Client: The target is a bacterial DUF86 domain-containing protein.

Target sequence: MSEINTRITQIISVLEKEDVLLSDVSQRLFDAQILDENWLKNTLAKPEGIDKLESFGSKFCRMQDTFVDKLAPILLTKLGEISSSAVNNLNKLERLNIVSDANNWLDMRLLRNKLVYEYVNDTSELLEHLLLAKESSKQLHNSYSKVKNILNEILI

Starting minibinder: NAEFERKIRILIDLKITRDKAKARGDYEEYAYMDEMFHDLKEQLLEDHKNNNYAQSYLEIILSL

Here is the predicted structure of the unmutated complex.
Amino acid sequence: MSEINTRITQIISVLEKEDVLLSDVSQRLFDAQILDENWLKNTLAKPEGIDKLESFGSKFCRMQDTFVDKLAPILLTKLGEISSSAVNNLNKLERLNIVSDANNWLDMRLLRNKLVYEYVNDTSELLEHLLLAKESSKQLHNSYSKVKNILNEILI
Amino acid sequence: NAEFERKIRILIDLKITRDKAKARGDYEEYAYMDEMFHDLKEQLLEDHKNNNYAQSYLEIILSL
């Protein structure tokens, strides 16, 4: 197995764990049919609820970082492309139809800074950002699944 | 168009996030945000040059 394929396999092994962990905490955090301000206030009234929010934020950040900063550059190198900054790499992956919307990835990167419980003065603002992050985590999972399918075809 | 305006909003958010990171001493986040900001700004300037967008958008981008 080539050195680049070995590195890709190692990164995928990490992403697979991160995907599971993010899915698990997302299910535990978003545990109601109606995710409104009352749900959020009740969740944050308990230390366990604050812990789930922080865990979701951390796992959202970690999987995004592994995908953008580890997988994207080496995948581009494998495909014969030159890797550079995150913006340029995401644009290249979009042009190759590997990711569907490079701007969604920039929005995800900005969103994670808005999920920090200590910095939020308004529960309705945190709720808005948290619901966007819930949807973004599905997009992150789906993008990862697409990349896995592409890599299974290329590495074989 | 709506996609161009969305990218301008993202550029503004990148600048704010970068500047907040610097203010709190988070130099790693500052550097990461700064790189993304300048790359997106360059992209927007090129997109404006190649398209018939309003001059007011160019002035906004250049002011950032």
């Amino acid at each position: 197995m080539s050195e680049i394929n070995t590195r890709i396999t190692q990164i995928i092994s990490v992403l697979e764990k991160e995907d599971v962990l993010l899915s698990d905490v997302s299910q535990r955090l978003f545990d109601a049919q109606i995710l409104d301000e009352n749900w959020l206030k009740n969740t944050l009234a308990k230390p366990e609820g604050i812990d789930k929010l922080e865990s979701f934020g951390s796992k959202f950040c970690r999987m995004q970082d592994t995908f953008v900063d580890k997988l994207a550059p080496i995948l581009l190198t494998k495909l014969g492309e030159i890797s550079s900054s995150a913006v340029n790499n995401l644009n290249k992956l979009e042009r190759l139809n590997i990711v569907s919307d490079a701007n969604n990835w920039l929005d995800m990167r900005l969103l994670r800074n808005k999920l920090v419980y200590e910095y939020v003065n308004d529960t309705s603002e945190l709720l808005e950002h948290l619901l966007l992050a819930k949807e973004s985590s599905k997009q992150l999972h789906n993008s990862y699944s697409k990349v896995k399918n592409i890599l299974n075809e290329i590495l074989i | 168009n709506a996609e161009f305006e969305r990218k301008i909003r993202i550029l503004i958010d990148l600048k704010i996030t970068r500047d907040k990171a610097k203010a709190r001493g988070d130099y790693e986040e500052y550097a990461y945000m700064d790189e993304m900001f300048h790359d997106l700004k360059e992209q927007l300037l090129e997109d404006h040059k190649n398209n018939n967008y309003a001059q007011s958008y160019l002035e906004i981008i250049l002011s950032l």

How does this design sit?

Consultant: All structures and binding outcomes here are computed by a model rather than measured. The binder rests two helices on a mostly helical site. On its first helix, R6 forms salt bridges with the target's D101 and D107, I10 lies against target residues N103, L106 and D107, and D13 and L14 meet the target's L110. On its second, E29, Y32, M33 and M36 gather around the target's R109, while E35 and D39 reach a target loop at S85.

Client: What comes of changing the binder's R to K at position 6 and D to L at position 13?

Consultant: That variant is far less likely to bind, by the model, so the start remains the running best. Besides its salt bridges, R6 hydrogen-bonds to the target's N104, while D13 leans on the target's L110. The variant has no reliable placement. Lysine may be unable to reproduce arginine's branching network, but neither substitution can be blamed alone.

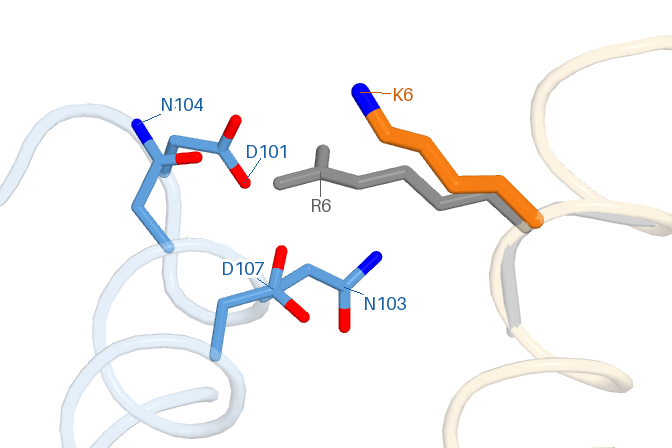
R to K at position 6, overlaid on the earlier pose, with the old side chain gray, the new one orange and target residues D101, N103, N104 and D107 blue. These views use one predicted model apiece and draw its polar contacts as dashes; a bond that most other predictions lack is treated as absent in the text.

Client: And T to Y at position 17?

Consultant: By the model, it is more likely to bind, and it becomes the running best. On the first helix, threonine only grazes the target's L110 and N113, whereas tyrosine rests against N113 and K114. Its ring probably spans a gap, although the binder's M33 loses its packing against the target's R109.

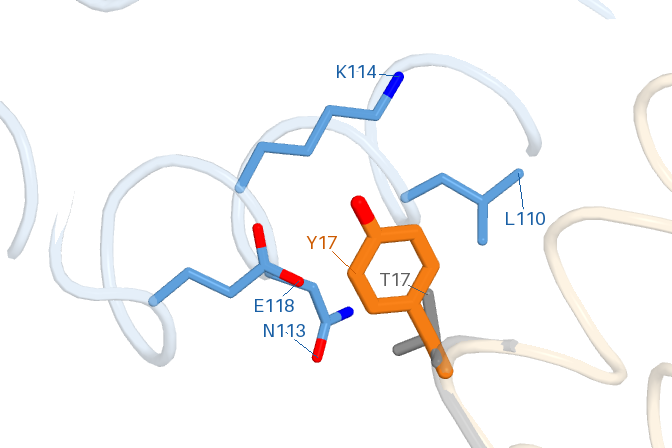
T to Y at position 17, with target residues L110, N113, K114 and E118.

Client: How about M to T at position 33?

Consultant: The model makes this variant far less likely to bind, so methionine stays. M33 now only brushes the target's R109, L110 and N113, yet with threonine no dependable pose emerges. Such faint contacts do not explain the drop.

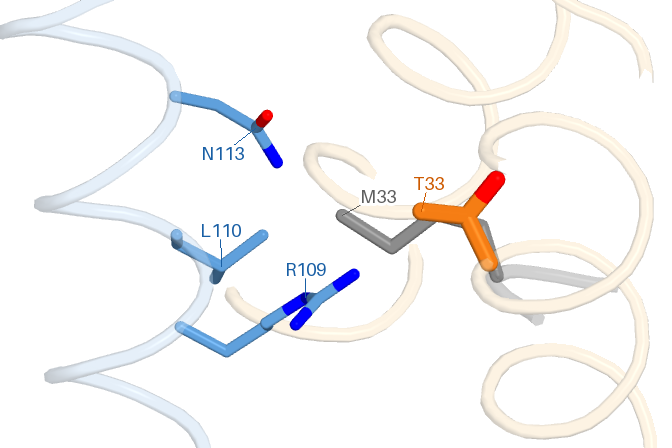
M to T at position 33, near target residues R109, L110 and N113.

Client: What does Y to W at position 32 do?

Consultant: It leaves the design less likely to bind, by the model, and is dropped. Tyrosine hydrogen-bonds to the target's D69 and lies against D69 and R109. Tryptophan keeps the bond and the R109 contact, but trades packing against D69 for the target's A86 and L106. The bulkier ring may fit less well, even though the binder's R24 and M36 gain contacts.

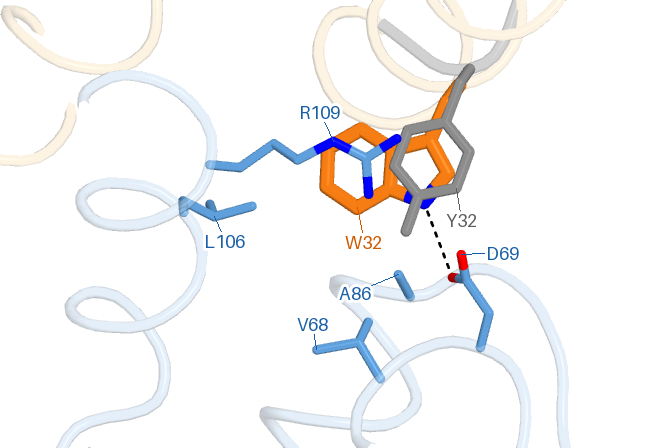
Y to W at position 32, with target residues D69, A86, L106 and R109.

Client: What about E to V at position 29?

Consultant: Binding is far less likely, by the model, and glutamate is retained. E29 makes a salt bridge to the target's R109 and a hydrogen bond to its N113. Valine's side chain can supply neither, which plausibly explains why the variant cannot be placed with confidence.

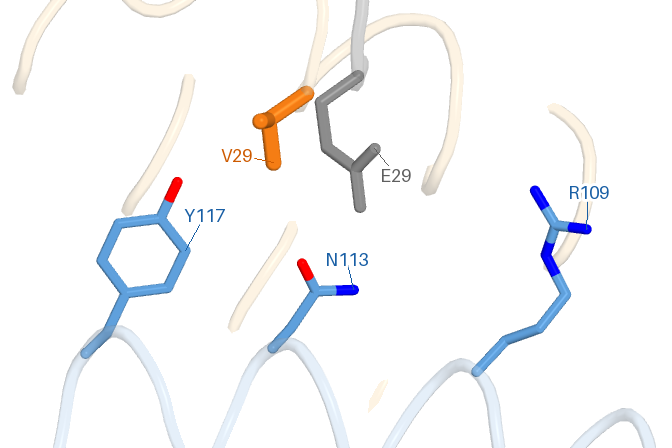
E to V at position 29, facing target residues R109, N113 and Y117.

Client: And M to F at position 33?

Consultant: This variant is far less likely to bind than the running best, by the model, and is set aside. Methionine's light touch on the target gives way to an uncertain pose. Since both a smaller branched residue and a rigid ring fare badly, a flexible, unbranched shape may matter here.

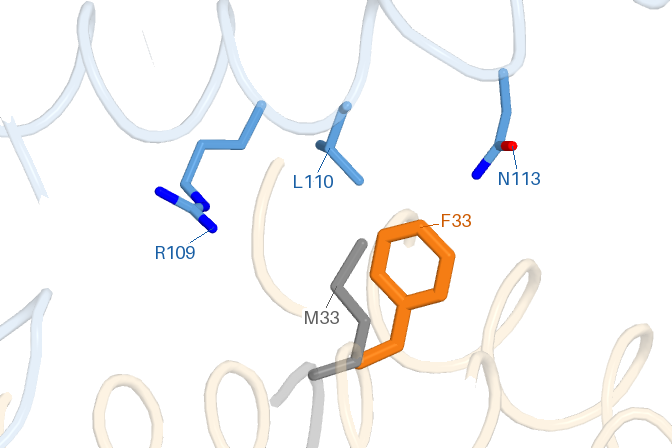
M to F at position 33, beside target residues R109, L110 and N113.

Client: How does Y to R at position 17 fare?

Consultant: The model rates it far less likely to bind, so Y17 remains. Tyrosine lies along the target's N113 and K114, while the arginine variant finds no convincing arrangement. Losing the ring and bringing a positive charge near K114 could both contribute.

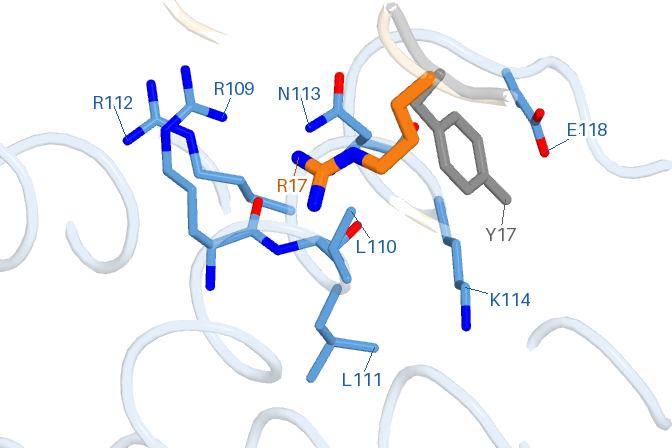
Y to R at position 17, overlaid on the earlier pose, with target residues including L110, N113, K114 and E118.

Client: What happens with D to P at position 13?

Consultant: The design becomes far less likely to bind, by the model, and aspartate stays. D13 touches the target's L110, but the proline variant has no trustworthy pose. Proline lacks the backbone hydrogen that a helix needs for bonding, so it probably distorts the first helix.

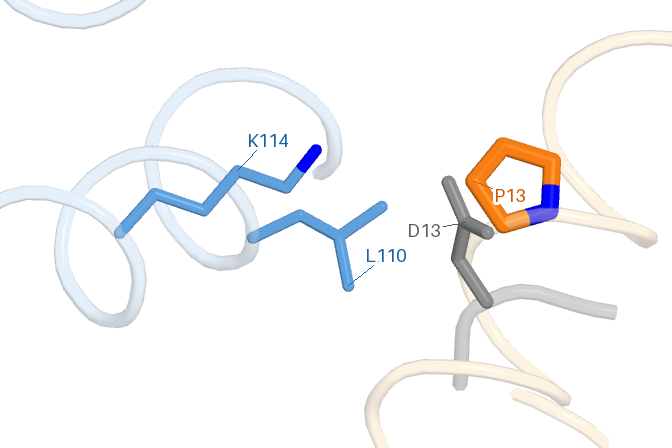
D to P at position 13, with target residues L110 and K114.

Client: And D to S at position 39?

Consultant: It is about as likely to bind, by the model, so the running best keeps D39. Like aspartate, serine hydrogen-bonds to the target's S85 and sits against its V87. That suggests the negative charge is dispensable if a small polar group remains.

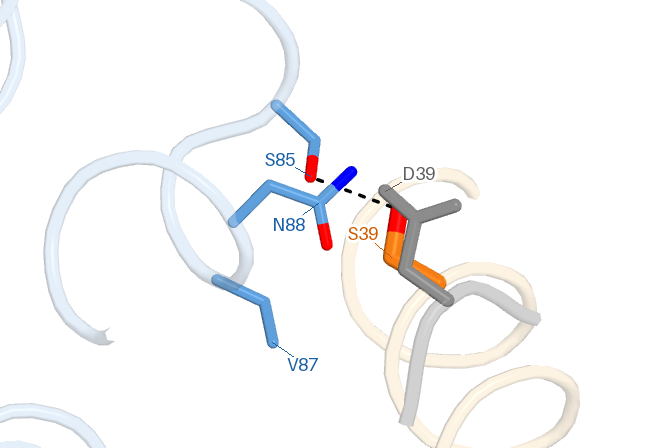
D to S at position 39, with target residues S85, V87 and N88.

Client: What of L to Y at position 40?

Consultant: The model finds it more likely to bind, and Y40 joins Y17 in the running best. On the second helix, leucine scarcely reaches the target's V87 and L106. Tyrosine settles against L106 and hydrogen-bonds to the target's N103, so its length and polar tip seem to suit this mixed surface. Meanwhile, the binder's E3 and R6 lose contacts with N103, and E3 no longer sits near the like-charged target residue D101, which may ease repulsion.

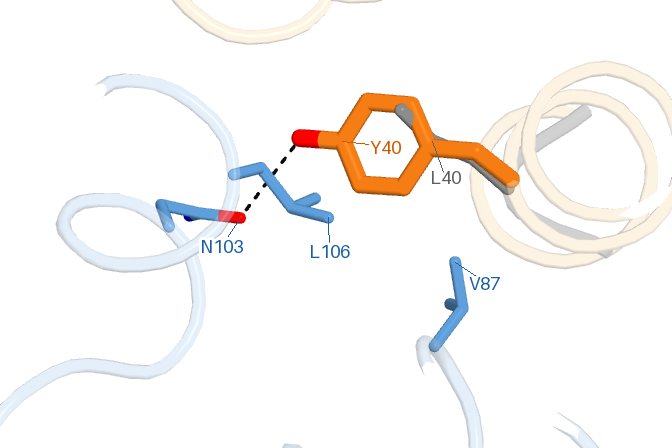
L to Y at position 40, with target residues V87, N103 and L106.

Client: With Y40 present, how does Y to W at position 32 do?

Consultant: Again the variant is less likely to bind, by the model, and Y32 stays. Tryptophan touches the target's A86 and R109 but loses both the hydrogen bond and the packing with its D69. The binder's M36 also lets go of R109. Both tryptophan variants give up packing against D69, making that a plausible shared cost.

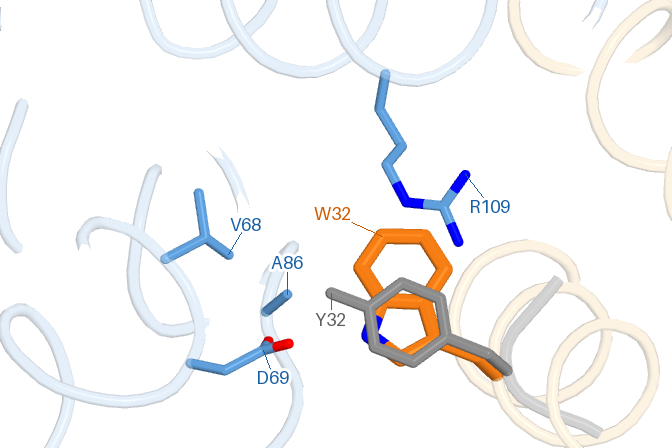
Y to W at position 32, with target residues V68, D69, A86 and R109.

Client: And M to Y at position 33?

Consultant: By the model, it is far less likely to bind, leaving the running best unchanged. Methionine still only skims the target's R109, L110 and N113, and tyrosine yields no reliable complex. M33 may help seat its neighbours, though its target contacts do not establish that.

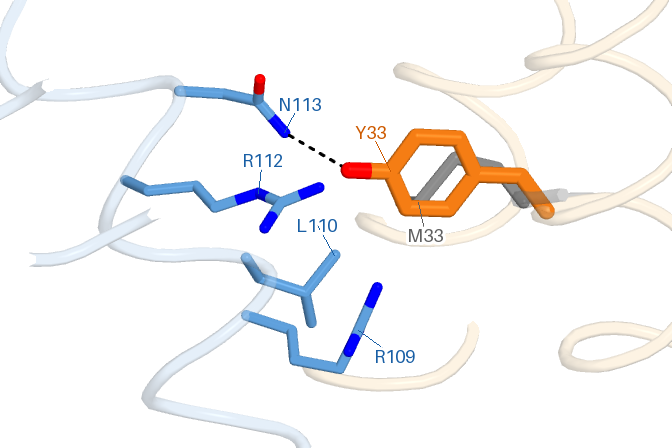
M to Y at position 33, among target residues R109, L110, R112 and N113.

Client: What about K to A at position 7 together with R to L at position 24?

Consultant: This variant is more likely to bind, by the model, and both substitutions enter the running best. Both lie on the first helix. K7 hardly reaches the target's N103, and alanine makes no lasting contact. Leucine gives up R24's hydrogen bond to the target's Y117 but still rests against it, now joined by the binder's Y17 and K20. The binder's R6 also regains its contact with N103. Closer packing around Y117 may explain the gain, but neither substitution can take the credit alone.

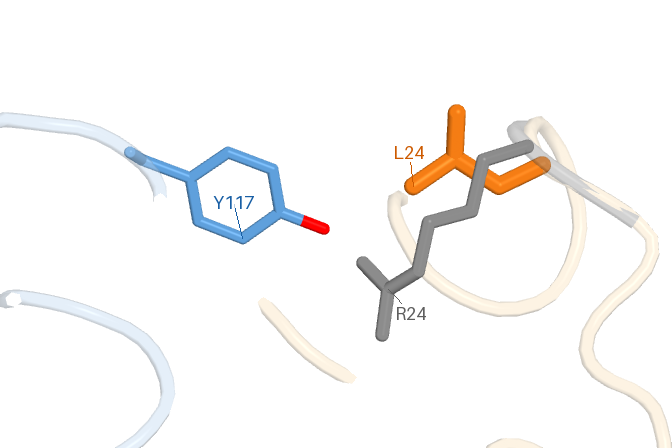
R to L at position 24, beside target residue Y117.

Client: How does L to M at position 14 turn out?

Consultant: The model judges it far less likely to bind, so leucine is kept. L14 presses against the target's L110, whereas methionine holds no steady contact with the target. Both are hydrophobic, so leucine's branched shape appears to matter.

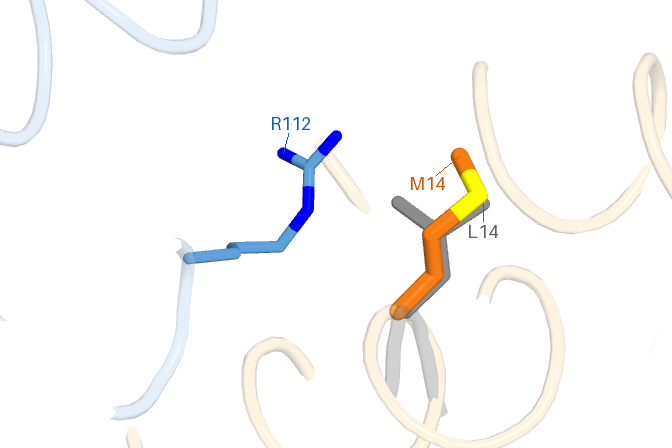
L to M at position 14, with the old binder overlaid on the new pose and target residue R112 drawn.

Client: And Y to V at position 17?

Consultant: That is far less likely to bind, by the model, and tyrosine stays. Its contacts with the target's N113, K114 and Y117 give way to valine touching L110, and the binder shifts. Although the binder's L14 and K20 find new partners, its R6 loses the target's D101, N103 and N104. With threonine and arginine also trailing tyrosine, this site seems to prefer a large aromatic residue.

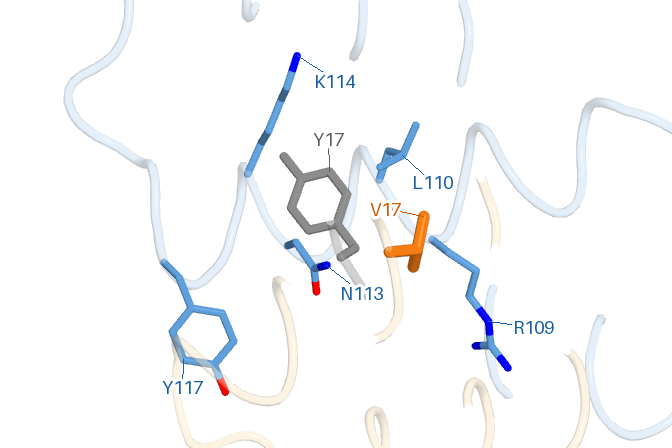
Y to V at position 17, with target residues L110, N113, K114 and Y117.

Client: What does Y to D at position 57 do?

Consultant: Binding is about equally likely, by the model, and the running best keeps Y57. Neither residue makes sustained contact with the target from this spot on the third helix, which probably explains the indifference.

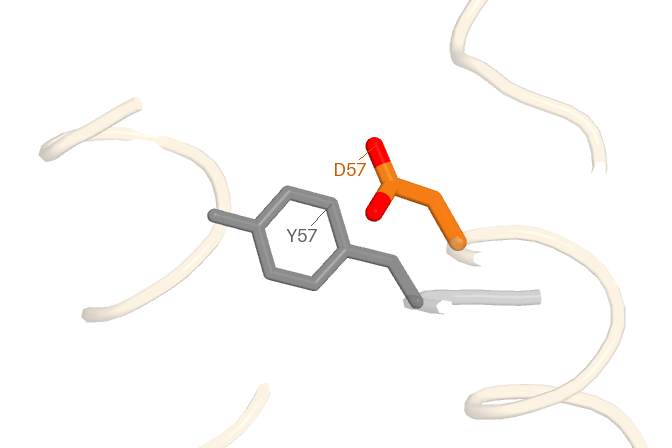
Y to D at position 57, with no target residue close enough to draw.

Client: And D to K at position 39?

Consultant: The variant is far less likely to bind, by the model, so D39 stays. Aspartate bonds to the target's S85 and touches its V87, while lysine leaves the pose uncertain. Because serine is tolerated, lysine's length or positive charge is a likelier cause than loss of the acid.

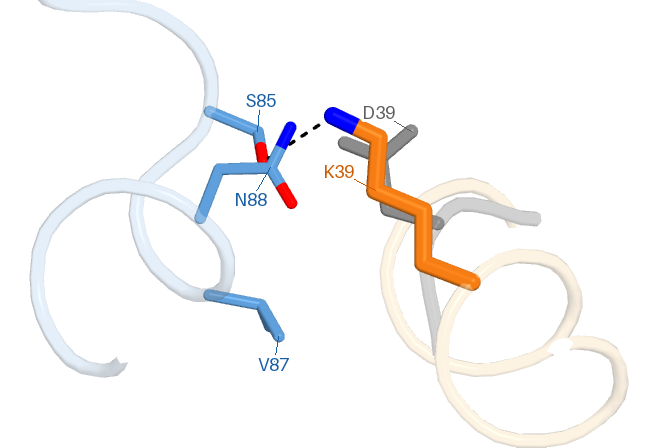
D to K at position 39, near target residues S85, V87 and N88.

Client: Which design is best overall?

Consultant: It combines K to A at position 7, T to Y at position 17, R to L at position 24 and L to Y at position 40. By the model, it is far more likely to bind than the start, and its interface is predicted with confidence.

Final sequence: NAEFERAIRILIDLKIYRDKAKALGDYEEYAYMDEMFHDYKEQLLEDHKNNNYAQSYLEIILSL

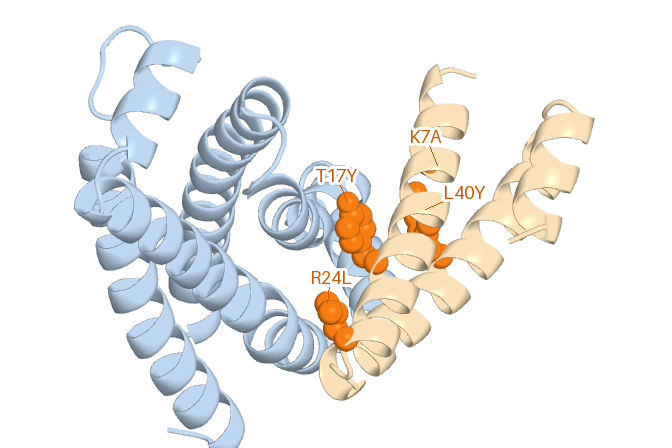
The whole final complex, with the target pale blue, the binder pale orange and side chains that differ from the start as orange spheres.

Client: So what does this target want from a binder?

Consultant: The predictions favor two helices that combine matched charges with close packing. On the binder's first helix, they favor arginine at 6 for the target's D101 and D107, branched hydrophobic residues at 10 and 14 for its L106 and L110, and tyrosine at 17 with K20 and L24 around its Y117. The binder's D13 adds a salt bridge to the target's K114.

On the second helix, they favor glutamate at 29 for the target's R109, tyrosine at 32 for its D69, and tyrosine at 40 for its N103 and L106. The binder's M36 covers the target's V87, methionine is preferred at 33 despite its faint contacts, and a small polar residue at 39 suits the target's S85.

They disfavor proline at 13, lysine at 6 combined with leucine at 13, methionine at 14, losing the ring at 17, valine at 29, tryptophan at 32, threonine or aromatic rings at 33, and lysine at 39.